# A minibinder against CheW: mutations and interface chemistry

## The starting design

The starting design is a helical minibinder of 84 residues, directed against the chemotaxis protein CheW from Maritalea. All structures and effects on binding described here are computed predictions, not measurements.

Target sequence, possibly one domain of the protein: MDVDQMQVVCFEVGGQLLSMDVTWVSDVHKLDGLTPVPKAPSIVAGVLNLRGRIVLALNLGQILGGKQGEKAASLMINVQYLNESYGFLVDSVRDVVSLARDQVQPCPHHIDPVLASFARGTVRHEGRLMTILEVDGMIKSMLSQDLMHCA

Starting binder: SFKNLRQAGASNEDLRLFIEMIQDDRFDDLDKEMDKVDDEFEKKMDELKKKGESEEVLNKLRAEYGKKFFEILDKYKEKKKALQ

Modelled complex:
């Protein structure tokens, strides 16, 4: 097995090209409505029931310190973490690609500090800077009382 | 899940096509068909694992799952071509 490769799902949020390891992705869904969660931080977009499972929908644009796209988010990337279901709201899902691990570079200095704090690194993809998210670290930070209170 | 699909033999291109399909309202019927395939696979896989079935038996179910997924992708390609 070639341990020097990683497979990522590529997607867009607020004009930013992002990705995550494909092994995190349980599914990709069209968003069909959310139930608001009273008094939740703004990063919590709501909840929904998918086939008997409660999915906590997260506004990925808010988590990364950027704007959600001007259009209502219509897509969600579903992720399993510690037997809980999370959905990340995204603008579009573009591709599934293989990356060489040794091509992953540190985040440039000009990149959003919040995005950088959740990044595994960056790569150039089709002439654009693509940021690879550290999904488990990002969810752990979200579950932290400090992050939940900062919303 | 993408993990299950990859384990069943889906390539990056197969997954890209699947992502393309689910983002297009014209193919909601195929998306729903795939949901049923996923649900059936998960249920059967859980039952076989609970019985302690061999890895050979589990792999046969994965092959069946992959076949159904690829059939749905073939329907997608055909329908897309016809719609131009």
């Amino acid at each position: 097995m070639d341990v020097d490769q990683m497979q990522v799902v590529c997607f867009e949020v607020g004009g930013q090209l992002l990705s995550m390891d494909v092994t995190w992705v349980s599914d990709v869904h069209k968003l069909d409505g959310l139930t608001p969660v009273p008094k939740a931080p703004s990063i919590v977009a709501g909840v929904l029931n998918l086939r008997g499972r409660i999915v906590l929908a997260l506004n990925l644009g808010q988590i990364l310190g950027g704007k959600q796209g001007e259009k209502a988010a219509s897509l969600m990337i579903n992720v399993q973490y510690l037997n809980e279901s999370y959905g990340f709201l995204v603008d579009s899902v573009r591709d599934v690609v293989s990356l060489a691990r040794d091509q992953v570079q540190p985040c440039p200095h000009h990149i959003d500090p919040v995005l950088a704090s959740f990044a595994r690194g960056t790569v150039r993809h089709e002439g654009r800077l693509m940021t690879i998210l550290e999904v488990d670290g990002m969810i752990k930070s979200m579950l932290s009382q400090d992050l939940m209170h900062c919303a | 899940s993408f993990k299950n699909l990859r384990q069943a033999g889906a390539s990056n291109e197969d997954l890209r096509l699947f992502i393309e399909m689910i983002q297009d309202d014209r193919f909601d019927d195929l998306d729903k068909e795939m949901d049923k395939v996923d649900d059936e696979f998960e249920k059967k896989m859980d039952e076989l694992k609970k019985k302690g079935e061999s890895e050979e038996v589990l792999n046969k179910l994965r092959a069946e799952y992959g076949k159904k997924f690829f059939e749905i992708l073939d329907k997608y390609k055909e329908k897309k071509k016809a719609l131009q």

The binder lies mainly against the target's strands. In its first helix, F2 rests among target valines and makes backbone hydrogen bonds with target V25 and S26. Its second helix, from N12 to Q23, runs along target V93 to S98. Binder D25 forms a salt bridge with target K30, and acidic residues of the third helix face target R51.

## The acidic edge, the N-terminus and the fourth helix

D39Q neutralizes a third-helix aspartate that forms a salt bridge with target R51. Predicted affinity is essentially unchanged, and the starting design is retained. Glutamine still packs against R51, which suggests that this particular charge pair is dispensable.

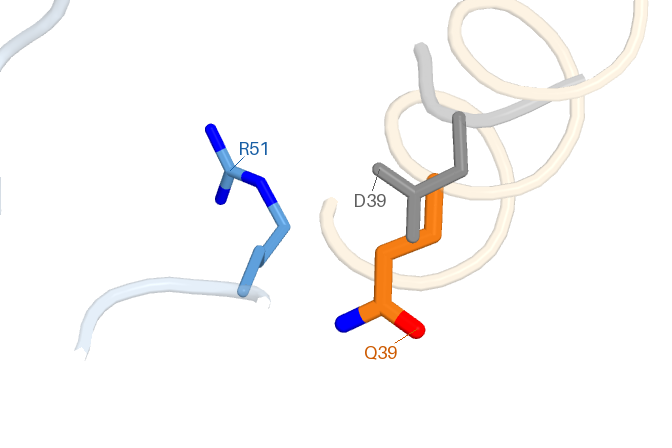
D39Q beside target R51, with the old side chain in gray, the new one in orange and target residues in blue. Here and below, any dashes link polar atoms that lie close in one sampled model; the text follows the consensus of the predictions, so the two can differ.

F2S replaces the ring that lies against target V9, V22, V25 and D27. Predicted affinity falls sharply, and the mutation is discarded. The binder can no longer be placed with confidence, probably because a small polar serine cannot cover the valine surface.

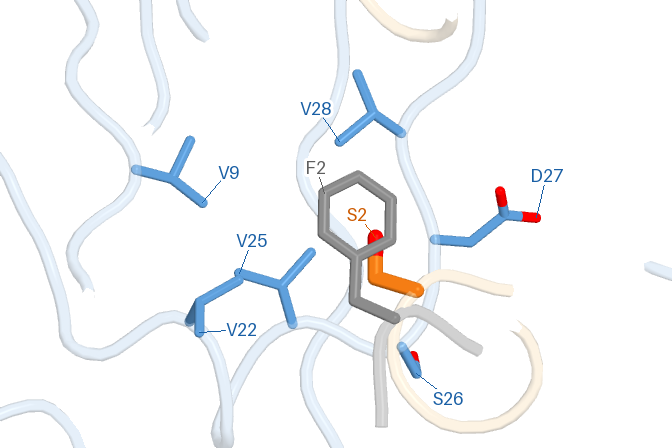
F2S with target V9, V22, V25, S26, D27 and V28.

F70L alters a fourth-helix residue with no consistent target contact. The predicted effect is positive, and this variant becomes the best design so far. Leucine also stays off the target, but the N-terminus rearranges: binder S1 and F2 gain backbone hydrogen bonds to target D27, and F2 trades target V9 for V96. The effect is presumably indirect, perhaps through the packing of the binder's helices.

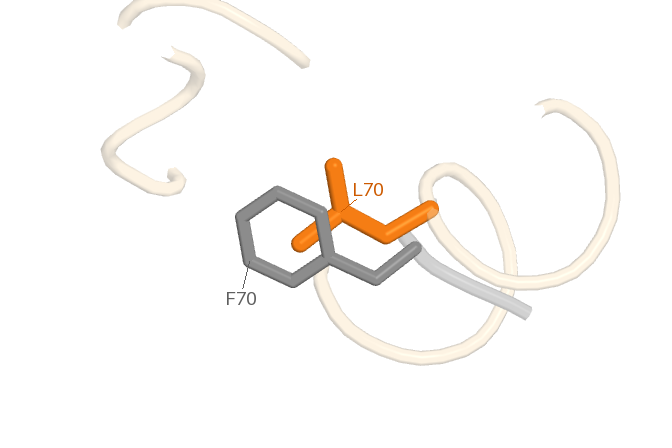
F70L, with no target residue near enough to be drawn.

## The second helix and its flanks

N12D, made on the F70L design, puts a charge on a residue that hydrogen-bonds to target Q7 and S98 and packs against Q7, V96 and V97. The modelled interface is about as good as before, so the mutation is not adopted. Aspartate keeps these contacts and adds a hydrogen bond to the S98 backbone. Similar size and hydrogen-bonding ability may matter more here than charge.

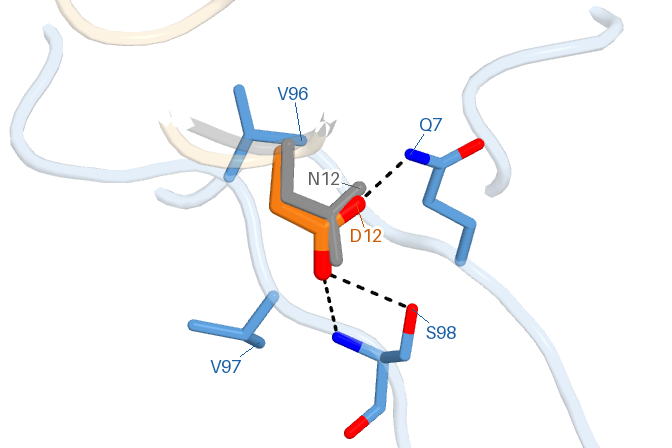
N12D among target Q7, V96, V97 and S98.

I19A shortens a second-helix side chain that rests on target V93. The variant is expected to be a stronger binder, making I19A/F70L the best design so far. Alanine still touches V93, while binder S1 loses its hydrogen bond to target D27. The contacts do not explain the gain, although a smaller, helix-favoring residue may seat more easily against the strand.

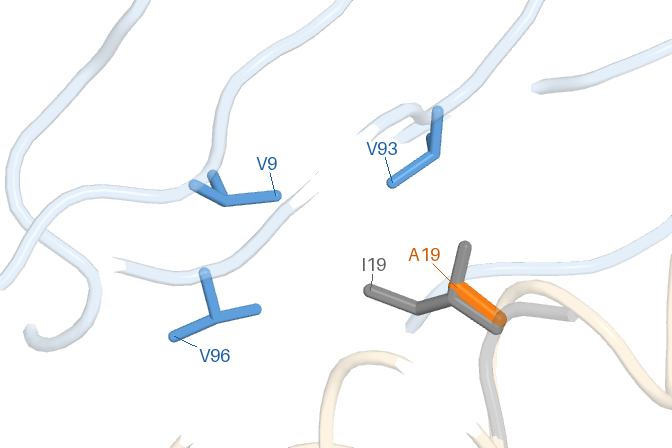
I19A near target V9, V93 and V96.

R6F exchanges a first-helix arginine, which lies against target V22 and T23, for an aromatic residue. Predicted affinity holds steady, and R6 stays. Phenylalanine touches the same residues, so the site appears to need no positive charge.

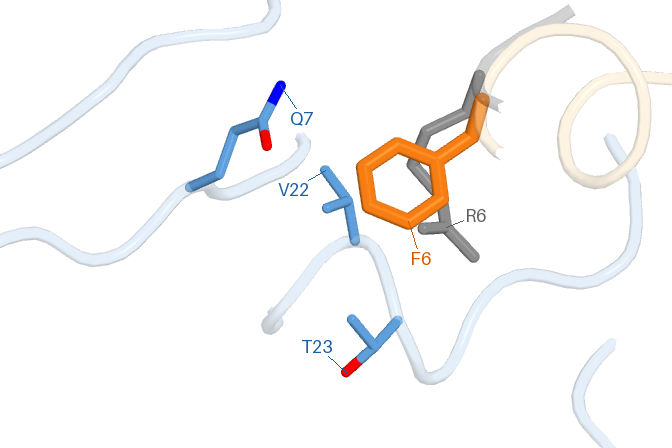
R6F near target Q7, V22 and T23.

D38N removes a third-helix charge that pairs with target R51 but also sits near the like-charged target D27. The predicted effect is neutral, and the mutation is set aside. Asparagine makes no lasting target contact; the lost attraction and the relieved repulsion may cancel.

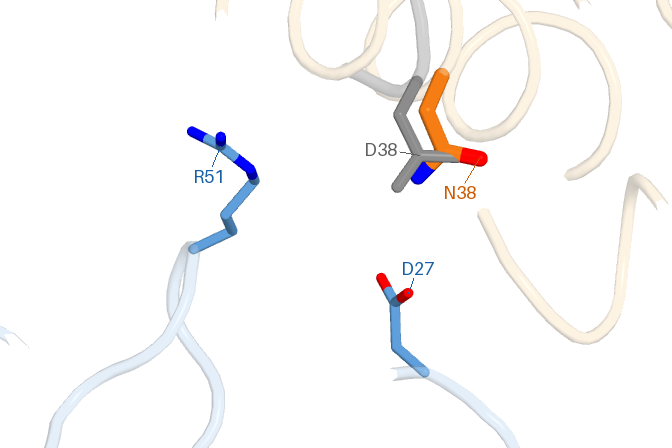
D38N with target D27 and R51.

## The valine patch and the strand contacts

F2D puts a short acidic side chain in place of the ring, which now contacts target V22, V25, D27, V28 and V96. The variant is expected to be a much weaker binder and is dropped. No reliable binding arrangement emerges. As with serine, the likely cause is lost hydrophobic packing, here possibly compounded by a negative charge near D27.

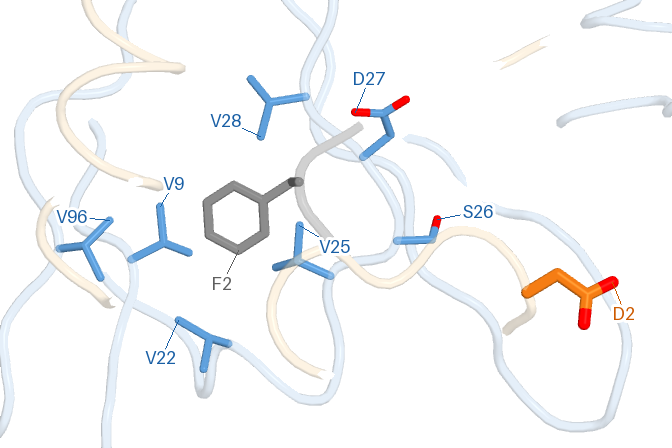
F2D laid onto the earlier design's pose, with target V9, V22, V25, S26, D27, V28 and V96.

Q23F replaces a second-helix glutamine that packs against target L75 and V93 and hydrogen-bonds to the V93 backbone. The modelled interface deteriorates severely, so Q23 is kept. Phenylalanine retains the packing and reaches target V28, but cannot make the hydrogen bond. Extra nonpolar contact apparently does not compensate for that loss, and the ring's bulk may also fit poorly.

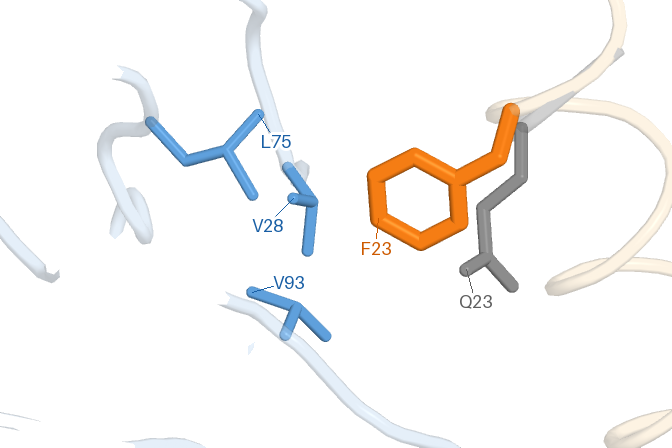
Q23F with target V28, L75 and V93, the old binder laid onto the new pose.

N12Y enlarges the asparagine that hydrogen-bonds to target Q7 and S98. Predicted affinity falls, and the mutation is rejected. Tyrosine packs against target Q7 and V96 but loses the hydrogen bonds and the contact with V97. Together with N12D, this suggests that the site suits a short polar side chain.

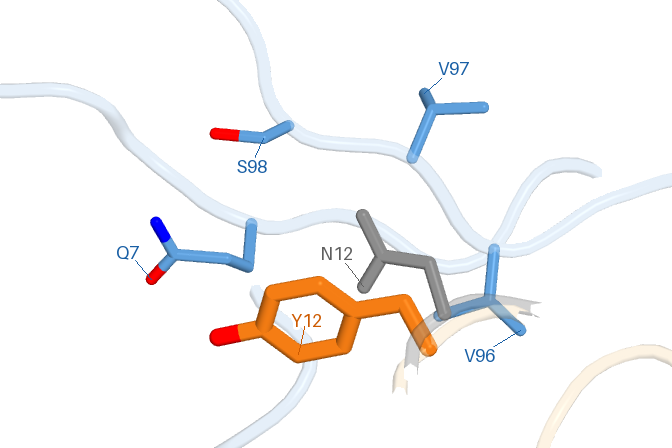
N12Y among target Q7, V96, V97 and S98.

## The third helix and the central contacts

D46W introduces a large ring at a third-helix position that only grazes target R53. Predicted affinity hardly moves, and the best design so far is unchanged. Tryptophan finds no stable partner on the target, probably because the position is too peripheral.

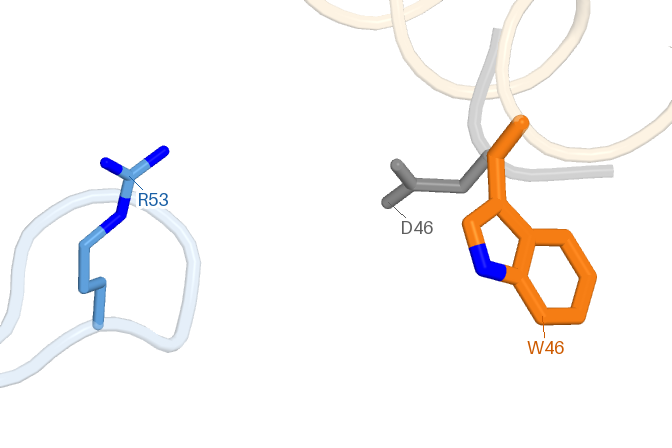
D46W near target R53.

F2E substitutes a longer acidic side chain for the ring lying on the target's valines beside D27. The predicted effect is strongly negative, and F2 is retained. Again the binder has no dependable placement. Glutamate's extra methylene is apparently no substitute for a broad nonpolar ring.

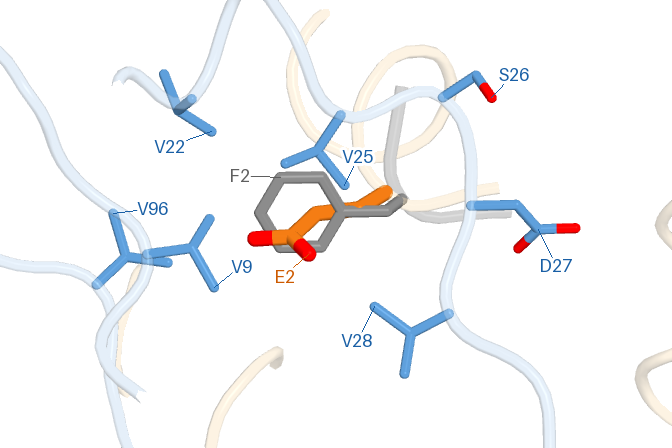
F2E with target V9, V22, V25, S26, D27, V28 and V96.

D39I places a branched hydrophobic residue where aspartate packs against and pairs with target R51. The variant is expected to bind about equally well and is not carried forward. Isoleucine keeps the packing without the salt bridge, supporting the inference from D39Q that this charge is optional.

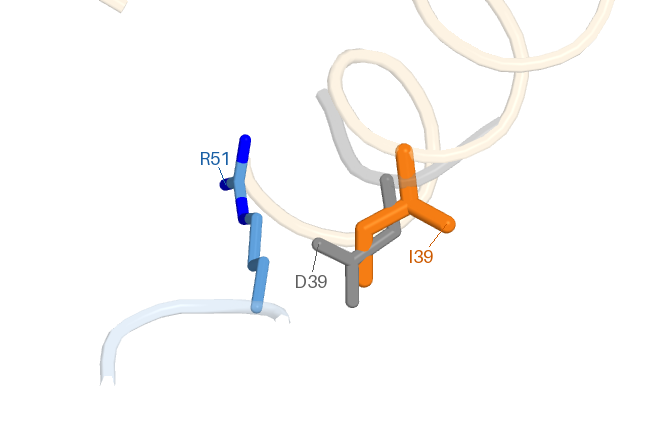
D39I beside target R51.

R16Y changes a second-helix arginine that lies against target D95. The mutation is expected to reduce affinity greatly and is discarded. Tyrosine touches target R94, D95 and V96, while binder N12 loses its packing on target Q7 and binder D39 its packing on target R51. A flexible, positive side chain may suit the acidic D95 better than a rigid ring, although no salt bridge is modelled for R16.

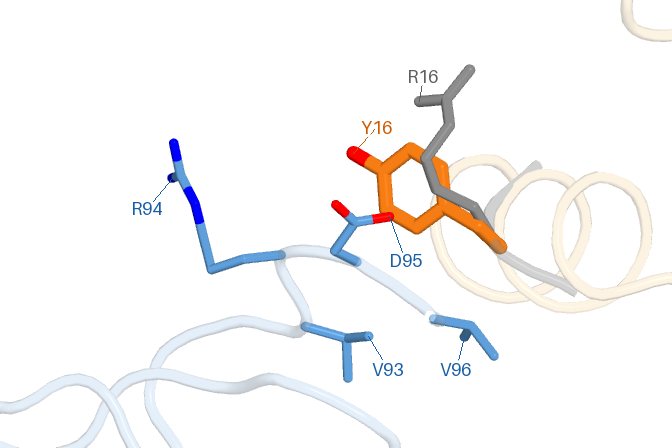
R16Y along target V93, R94, D95 and V96.

## Around target S26 and D27

K3M replaces a first-helix lysine that packs against target S26 and shares a backbone hydrogen bond with it. The modelled interface neither improves nor deteriorates appreciably, and K3 stays. Methionine preserves both interactions, consistent with a contact that relies on the main chain more than on charge.

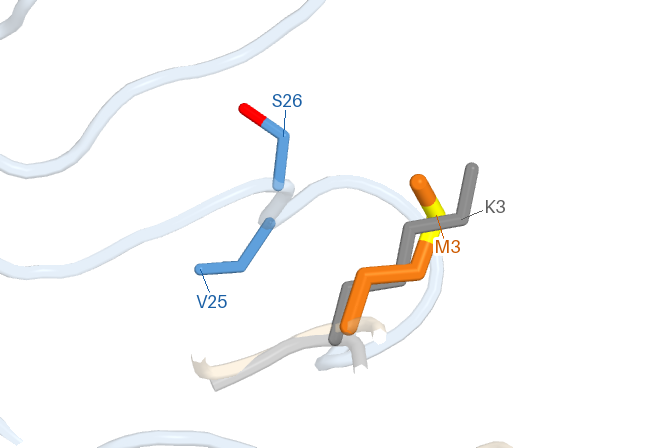
K3M beside target V25 and S26.

D38S puts a small neutral residue in place of the aspartate near target D27 and R51. Predicted affinity remains level, so the mutation is not kept. Like asparagine, serine has no regular target contact, suggesting that D38 contributes little on balance.

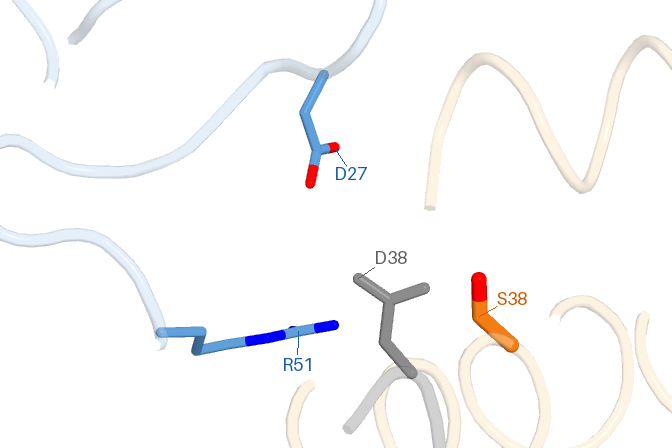
D38S with target D27 and R51.

F18Y adds a hydroxyl to a second-helix ring that only brushes target D27 and V28. Predicted affinity rises, and the mutation joins I19A and F70L. Tyrosine hydrogen-bonds to D27, while binder F2 regains target V9 and binder D38 loses its salt bridge with target R51. The likely benefit is a donor that reaches the target carboxylate while the ring is preserved.

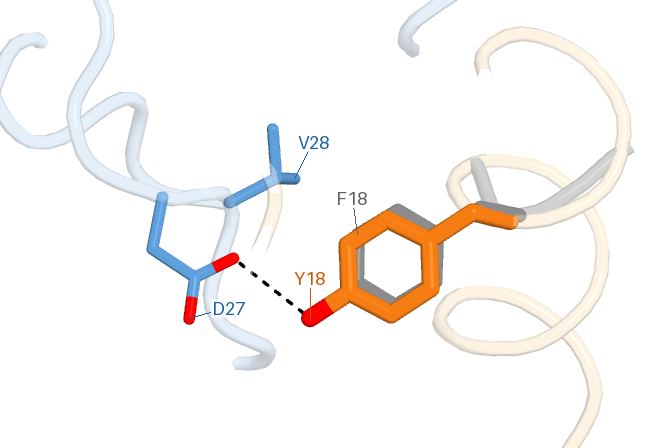
F18Y beside target D27 and V28.

## The resulting design

The best design overall is F18Y/I19A/F70L. Its interface is confidently modelled, and it is expected to be a much stronger binder than the starting design.

Final binder: SFKNLRQAGASNEDLRLYAEMIQDDRFDDLDKEMDKVDDEFEKKMDELKKKGESEEVLNKLRAEYGKKFLEILDKYKEKKKALQ

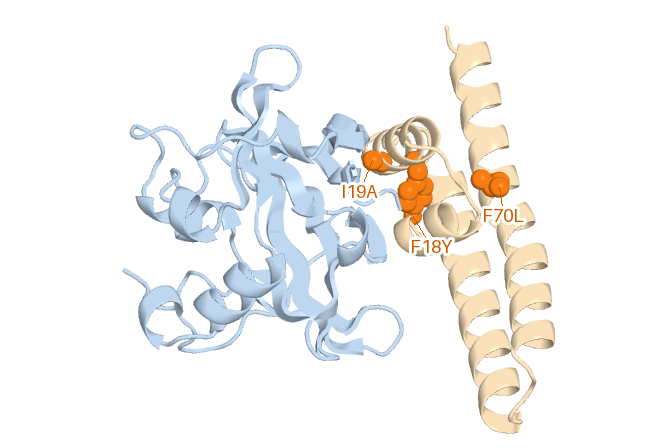
The whole final complex, with the target in pale blue, the binder in pale orange and side chains that differ from the start as orange spheres.

## What the predictions favor

The predictions favor a large hydrophobic residue at binder position 2, covering target V9, V22, V25 and V96; only phenylalanine is shown to serve. Along the second helix, they favor a short hydrogen-bonding residue at 12 for target Q7 and S98, arginine at 16 beside target D95, and tyrosine at 18 for target D27. Alanine is preferred to isoleucine at 19, over target V93, and glutamine at 23 bonds to that residue's backbone. Away from the interface, leucine is preferred to phenylalanine at 70.

Binder positions 3, 6, 38, 39 and 46 tolerate the substitutions tried, with no clear predicted gain. The changes to avoid are small polar or acidic residues at position 2, and aromatic rings in place of the polar side chains at 12, 16 and 23, even where a ring touches more of the target.